# A Minibinder for a Gammaproteobacterial ACT Domain-Containing Protein

The target was an ACT domain-containing protein from Gammaproteobacteria.

Target sequence: MSRAFAIELEQAEGALLRLLGTIERRGFALAGLQADPTGSGGLSVRLSVDGERDPNVLCRQLERLVDVREVRLLPEPPEETPDTFQATWLQG

Starting binder sequence: MSERERLREIRRRLLRFAKLGPSTVTWDKDGNLIVEGKGEVVVVPPEYANVVAEMFFNLKKALANQ

Here is the predicted structure of the unmutated complex.
């Protein structure tokens, strides 16, 4: 079951690596990542994970990281179809 | 080949993808990082996947500032 997050991250050295590591330590499998710089010196991250664990718990855990400016759990697939997301991120 | 040399080779291959527009990387079910671009695929084993993901997006940030 894949869920996606929108994360605004500090452009600090190691911030992305620490983010990814935290997600894995919490028992989620990483699935996809897109990151683009913002005009405010941050990084706009779209991240998807797989797992059966409650993604709202992960969202709250990510909010606590010093590198994270903001995190939002994106709406479930019925609004964003899984095929569209998969075709964009997982087609390989 | 040393671990450092292996990562430097991966960095060289990814530099071309880093100049492209928005980029997405994926992990397969075994934990390998998959980076695709220009008809080429770079597969990074799980041990280096997260380091390479950060390296890739750091390269994109550096090139975007030019």
């Amino acid at each position: 079951m894949s869920r996606a997050f929108a994360i605004e991250l500090e452009q600090a050295e190691g911030a992305l690596l620490r983010l990814l590591g935290t997600i894995e330590r919490r028992g989620f499998a990483l699935a996809g990542l897109q990151a683009d710089p913002t005009g405010s010196g941050g990084l706009s991250v779209r991240l998807s994970v797989d797992g059966e664990r409650d993604p709202n718990v992960l969202c709250r855990q990510l909010e606590r990281l010093v590198d994270v400016r903001e995190v939002r759990l994106l709406p479930e697939p019925p609004e964003e179809t899984p095929d569209t997301f998969q075709a964009t991120w997982l087609q390989g | 080949m040393s671990e450092r040399e292996r990562l430097r080779e991966i960095r060289r291959r990814l530099l071309r993808f880093a100049k492209l527009g928005p980029s997405t990387v994926t992990w397969d079910k075994d934990g390998n990082l998959i980076v695709e671009g220009k008809g080429e695929v770079v597969v990074v084993p799980p041990e280096y996947a997260n380091v390479v993901a950060e390296m890739f997006f750091n390269l994109k940030k550096a090139l975007a500032n030019q």

All structures and outcomes described here were predicted by computation, and none was measured in an experiment.

## The strand pairing and the second helix

Trial 1 made the edit V25→E in the first strand of the starting binder, which served as the initial reference. V25 had formed a backbone hydrogen bond with target L33 and rested against that residue. Predicted affinity fell sharply, and the edit was discarded. The variant could not be placed reliably on the target. A long, polar side chain probably suited this leucine neighbour less well than valine, whose branched shape also favors strands.

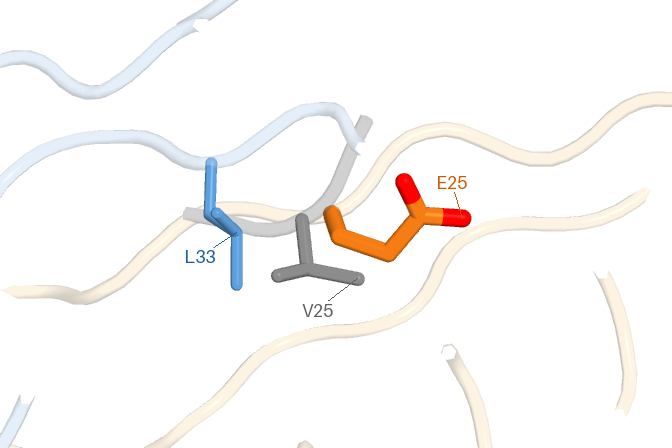
Binder edit V25→E beside target L33, laid onto the reference pose, with the old side chain in gray, the new one in orange and the target in blue. Only one of the repeated predictions is pictured each time, with dashes for its possible hydrogen bonds; the description keeps to bonds found in a majority of the models.

Trial 2 combined G37→A + K61→I. G37, in the binder's second strand, had made no lasting contact with the target, while K61, in its second helix, had lain against target Q11 and L43. The modelled interaction got stronger, and this variant became the reference. Binder A37 still had no regular partner, I61 touched only target L43, and binder V25 stopped resting against target L33 but kept its hydrogen bond. Isoleucine may have suited the nonpolar surface, or alanine may have steadied the fold, but the two effects could not be separated.

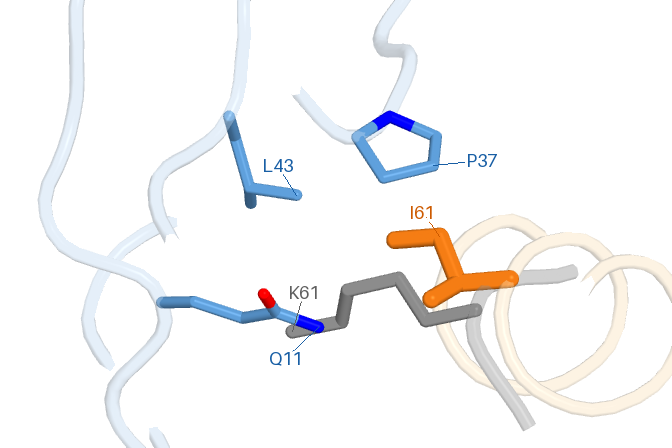
Binder edit K61→I with target Q11, P37 and L43.

Trial 3 introduced F57→N + I61→S in the second helix. F57 had covered target L16, L33, Q34 and A35, and I61 had touched target L43. The variant was expected to be a much weaker binder and was set aside. No dependable bound arrangement emerged. Exchanging two hydrophobic side chains for smaller polar ones probably removed much of the helix's nonpolar contact, though neither edit could be blamed alone.

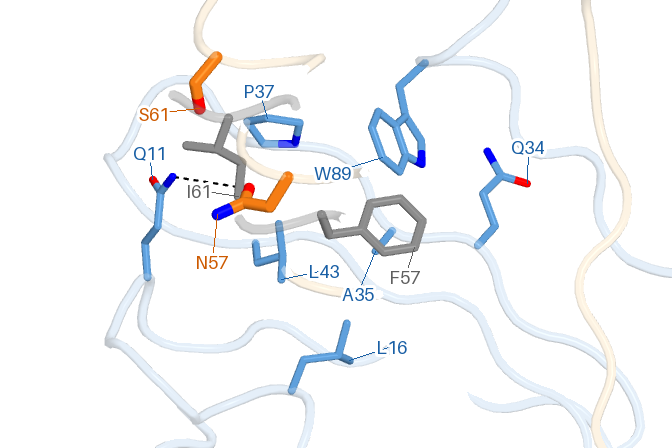
Binder edits F57→N + I61→S among target residues including L16, Q34, A35 and L43.

Trial 4 tested N50→W, earlier in the same helix. N50 had sat against target L20 and hydrogen-bonded to target E24. The edit was predicted to be severely damaging, so the reference stood. The variant's position on the target was uncertain. Tryptophan was plausibly too bulky to lie against the target helix while reproducing the small amide's hydrogen bond.

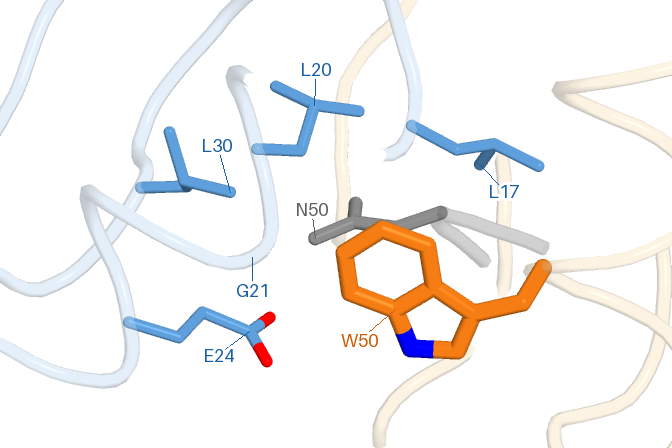
Binder edit N50→W with target L17, L20, G21, E24 and L30.

## Between the target's helix and strand

Trial 5 made the edit W27→I in the binder's first strand. W27 had spanned target L20 in the helix and L30, A31, G32 and L33 in the strand, with a backbone hydrogen bond to A31. Predicted affinity was far lower, and tryptophan was retained. No reliable complex was obtained. Isoleucine is hydrophobic and favors strands, so the loss suggested that the site needed the reach and flat face of the indole ring.

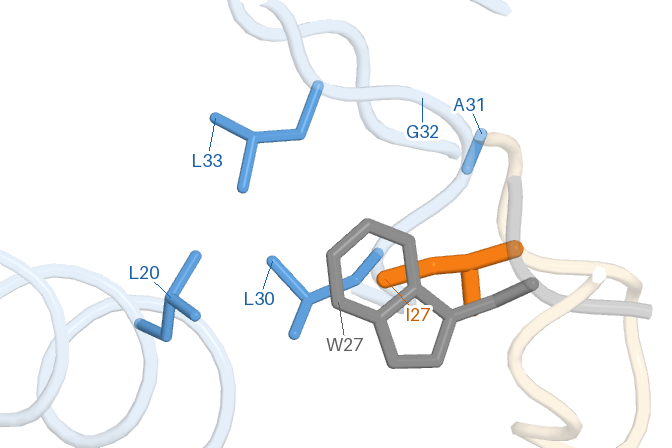
Binder edit W27→I, laid onto the reference pose, with target L20 and L30 through L33.

Trial 6 examined E54→V in the second helix. E54 had contacted target G14, L16 and L17 and hydrogen-bonded to their backbone, at the start of a helix, where exposed amide groups commonly welcome a carboxylate. The edit was predicted to be tolerated, with no clear gain, and the reference kept E54. V54 touched target L16 and L17 without the hydrogen bonds, and binder F57 lost contact with L16. Nonpolar contact with the leucines, together with a lower cost of shedding water, may have offset these losses.

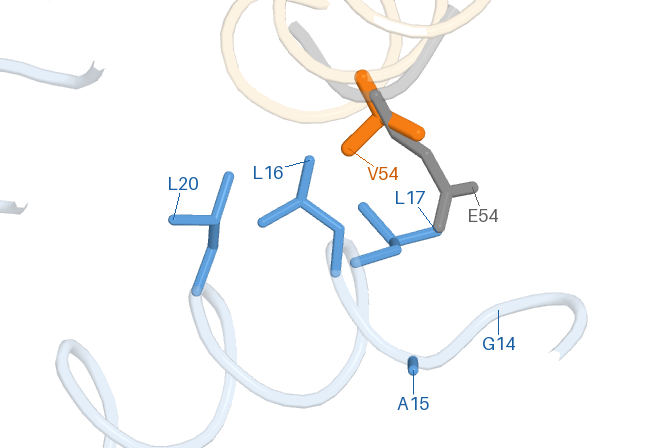
Binder edit E54→V with target G14, A15, L16, L17 and L20.

Trial 7 made the edit V25→Q, where the reference valine had paired its backbone with that of target L33. The modelled interaction got much weaker, and valine stayed. The new contacts could not be established. Because neutral glutamine fared like glutamate, charge alone was an unlikely explanation, and the pairing more probably depended on a compact, nonpolar, strand-favoring residue.

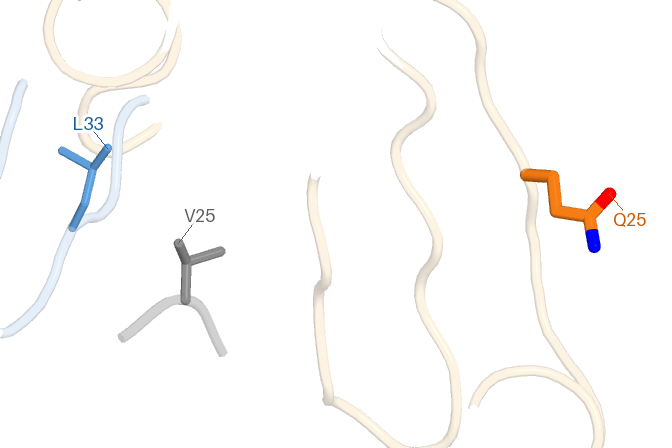
Binder edit V25→Q, laid onto the reference pose, beside target L33.

Trial 8 applied W27→T to the residue that had bridged target L20 and the strand from L30 to L33. Predicted affinity fell steeply, leaving the reference unchanged. The binder had no well-defined position on the target. Threonine, like isoleucine, suits a strand, but it was presumably too short to fill the space the ring had occupied.

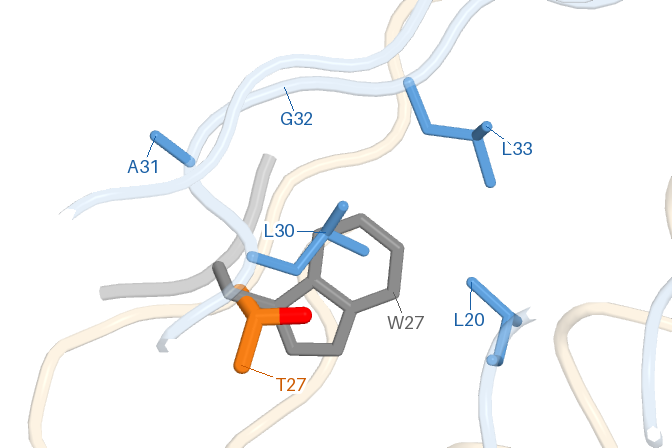
Binder edit W27→T with target L20, L30, A31, G32 and L33.

Trial 9 paired W27→K + N50→V. Both original residues had touched target L20, with W27 also lying along the target strand and N50 hydrogen-bonding to target E24. The pair was predicted to be highly damaging and was not carried forward. No trustworthy contacts could be assigned. Lysine would have brought charge to a largely nonpolar site, and valine's side chain could not bond to E24, so either edit might have contributed.

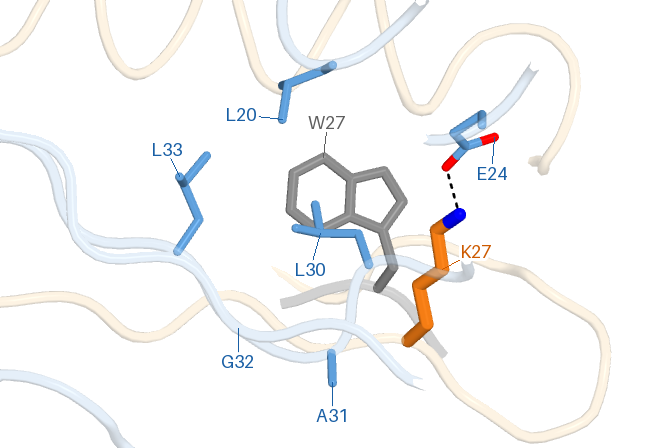
Binder edit W27→K with target L20, E24 and L30 through L33.

Trial 10 combined N50→G + F57→Y. N50 had engaged target L20 and E24, while F57 had rested on target L16, L33, Q34 and A35. Predicted affinity was much lower, and both edits were dropped. G50 only grazed target L17 and L20, and the bond to E24 was gone. Y57 kept the phenylalanine's contacts and added a hydrogen bond to the backbone of target L33, while binder E54 lost its bond to target L17. Glycine may have loosened the helix, or tyrosine's hydroxyl may have shifted it. Whatever the cause, the added hydrogen bond did not compensate.

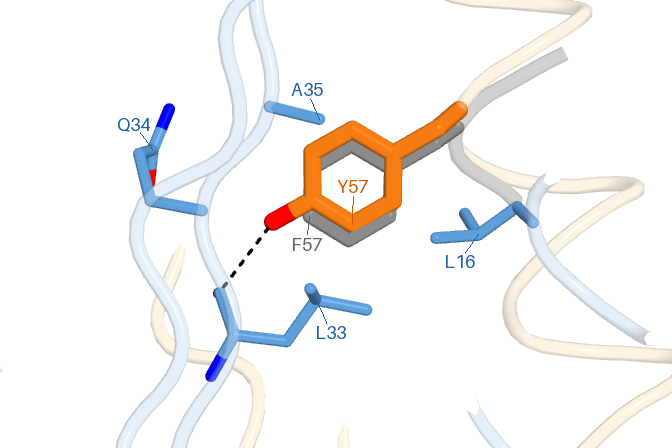
Binder edit F57→Y with target L16, L33, Q34 and A35.

Trial 11 tested W27→N, replacing the ring that had lain against target L20 and L30 through L33. This variant was expected to be a far weaker binder, so W27 remained. Its bound geometry was unresolved. A short polar amide probably offered little to the leucines around this position.

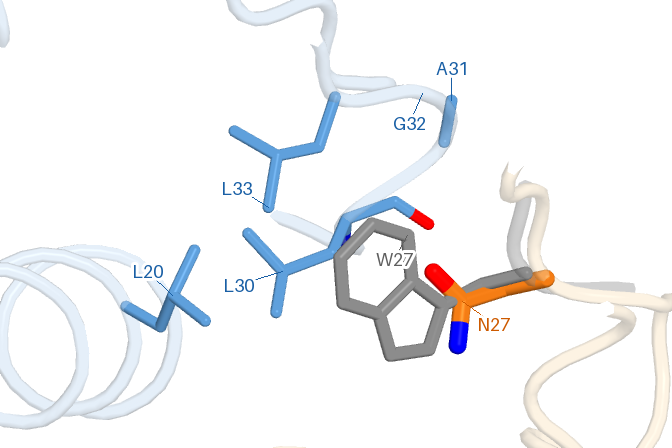
Binder edit W27→N, laid onto the reference pose, with target L20 and L30 through L33.

Trial 12 made the single edit F57→I, where phenylalanine had contacted target L16, L33, Q34 and A35. Predicted affinity rose, and the variant became the reference. I57 kept the contacts with L16, L33 and A35 but not Q34, and binder V25 again rested against target L33. An aromatic ring was evidently unnecessary here, and the smaller hydrophobic side chain may have let the neighbouring strand settle closer.

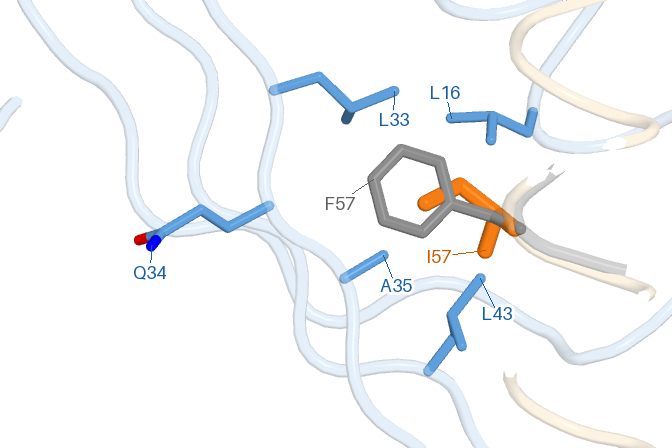
Binder edit F57→I with target L16, L33, Q34, A35 and L43.

## The scaffold behind the interface

Trial 13 introduced F17→V in the binder's first helix, where F17 had made no consistent contact with the target. The edit was predicted to be advantageous and was carried into a new reference. V17 also stayed clear of the target, so the contacts did not explain the gain. An indirect effect on the binder's own fold was possible.

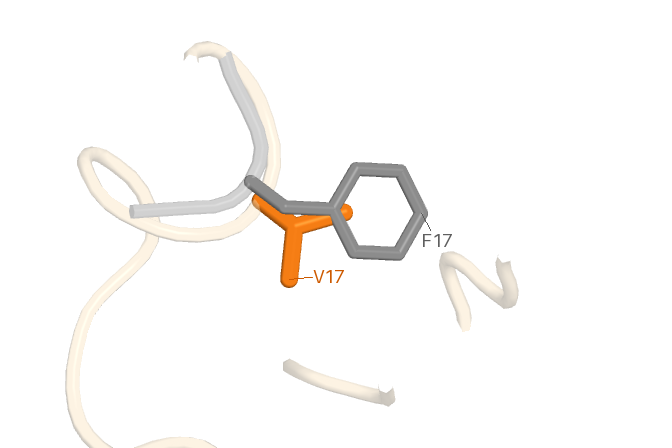
Binder edit F17→V, with no target residue near enough to be drawn.

Trial 14 made the edit V43→E in the binder's third strand, where valine had no regular partner on the target. Predicted affinity was about the same, and the reference kept V43. Glutamate gained no steady contact either, so its charge probably lay too far from the interface to matter.

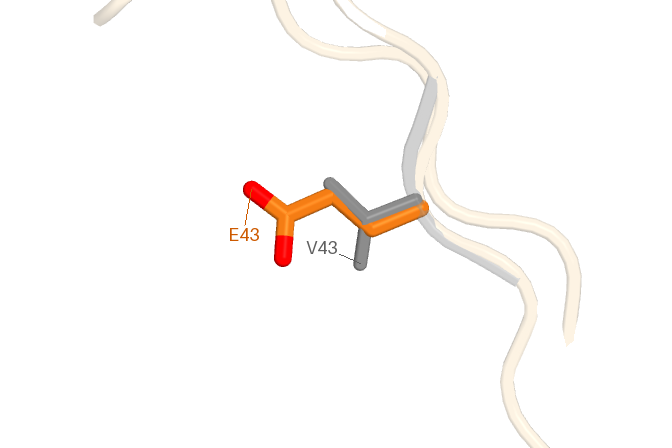
Binder edit V43→E, with no target residue close enough to appear.

## Along the target's strands

Trial 15 examined W27→M, where tryptophan still covered target L20 and L30 through L33 and paired its backbone with A31. The modelled interaction got far weaker, and the edit was rejected. The variant could not be positioned with any certainty. Even a long hydrophobic side chain had failed to stand in for tryptophan, which supported the inference that this site needed a broad, rigid surface.

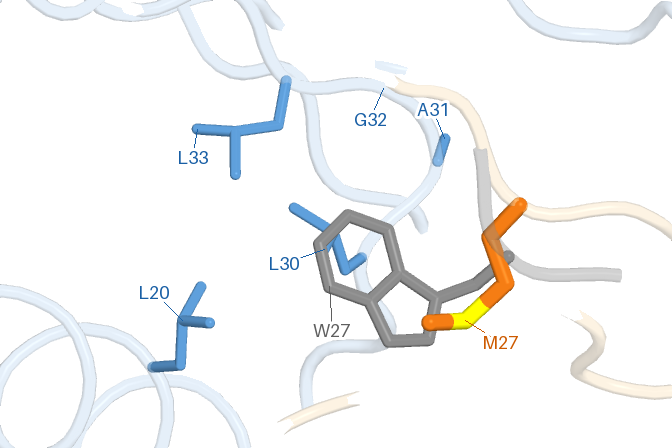
Binder edit W27→M, laid onto the reference pose, with target L20 and L30 through L33.

Trial 16 tested I61→V in the second helix. In the current reference, I61 had been touching target P37 rather than L43. The edit was predicted to be tolerated but brought no clear benefit, so I61 stayed. V61 also reached P37, suggesting that isoleucine's extra carbon contributed little.

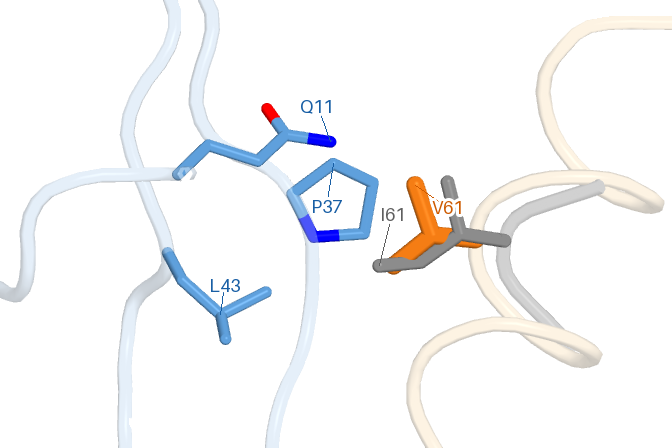
Binder edit I61→V with target Q11, P37 and L43.

## The interface as a whole

The best design was the reference established in trial 13. It carried F17→V + G37→A + F57→I + K61→I, and its predicted affinity was far higher than that of the starting binder, with a confidently modelled interface.

Final binder sequence: MSERERLREIRRRLLRVAKLGPSTVTWDKDGNLIVEAKGEVVVVPPEYANVVAEMFINLKIALANQ

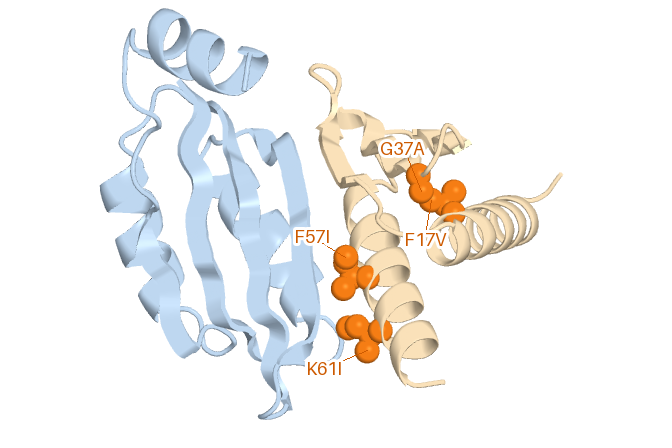
The whole final complex, with the target in pale blue, the binder in pale orange and the side chains that differ from the start as orange spheres.

The predictions favored a binder that paired one strand with target A31 and L33 and laid a helix alongside. On the binder strand, they favored compact, nonpolar V25 against target L33 and the broad ring of W27 between the target's helix and strand.

On the binder helix, they favored the small amide of N50 beside target L20 and E24, and isoleucine over phenylalanine at position 57, against target L16, L33 and A35. Position 54 accepted either glutamate bonded to the start of the target helix or valine against its leucines. Position 61 accepted isoleucine or valine next to target P37. Binder V51 touched target L17 but was never varied.

The changes to avoid, by these predictions, were long polar side chains at binder position 25, smaller nonaromatic replacements for W27 and a bulky ring at position 50. Small polar residues at both 57 and 61 were also disfavored, as was glycine at 50 combined with tyrosine at 57.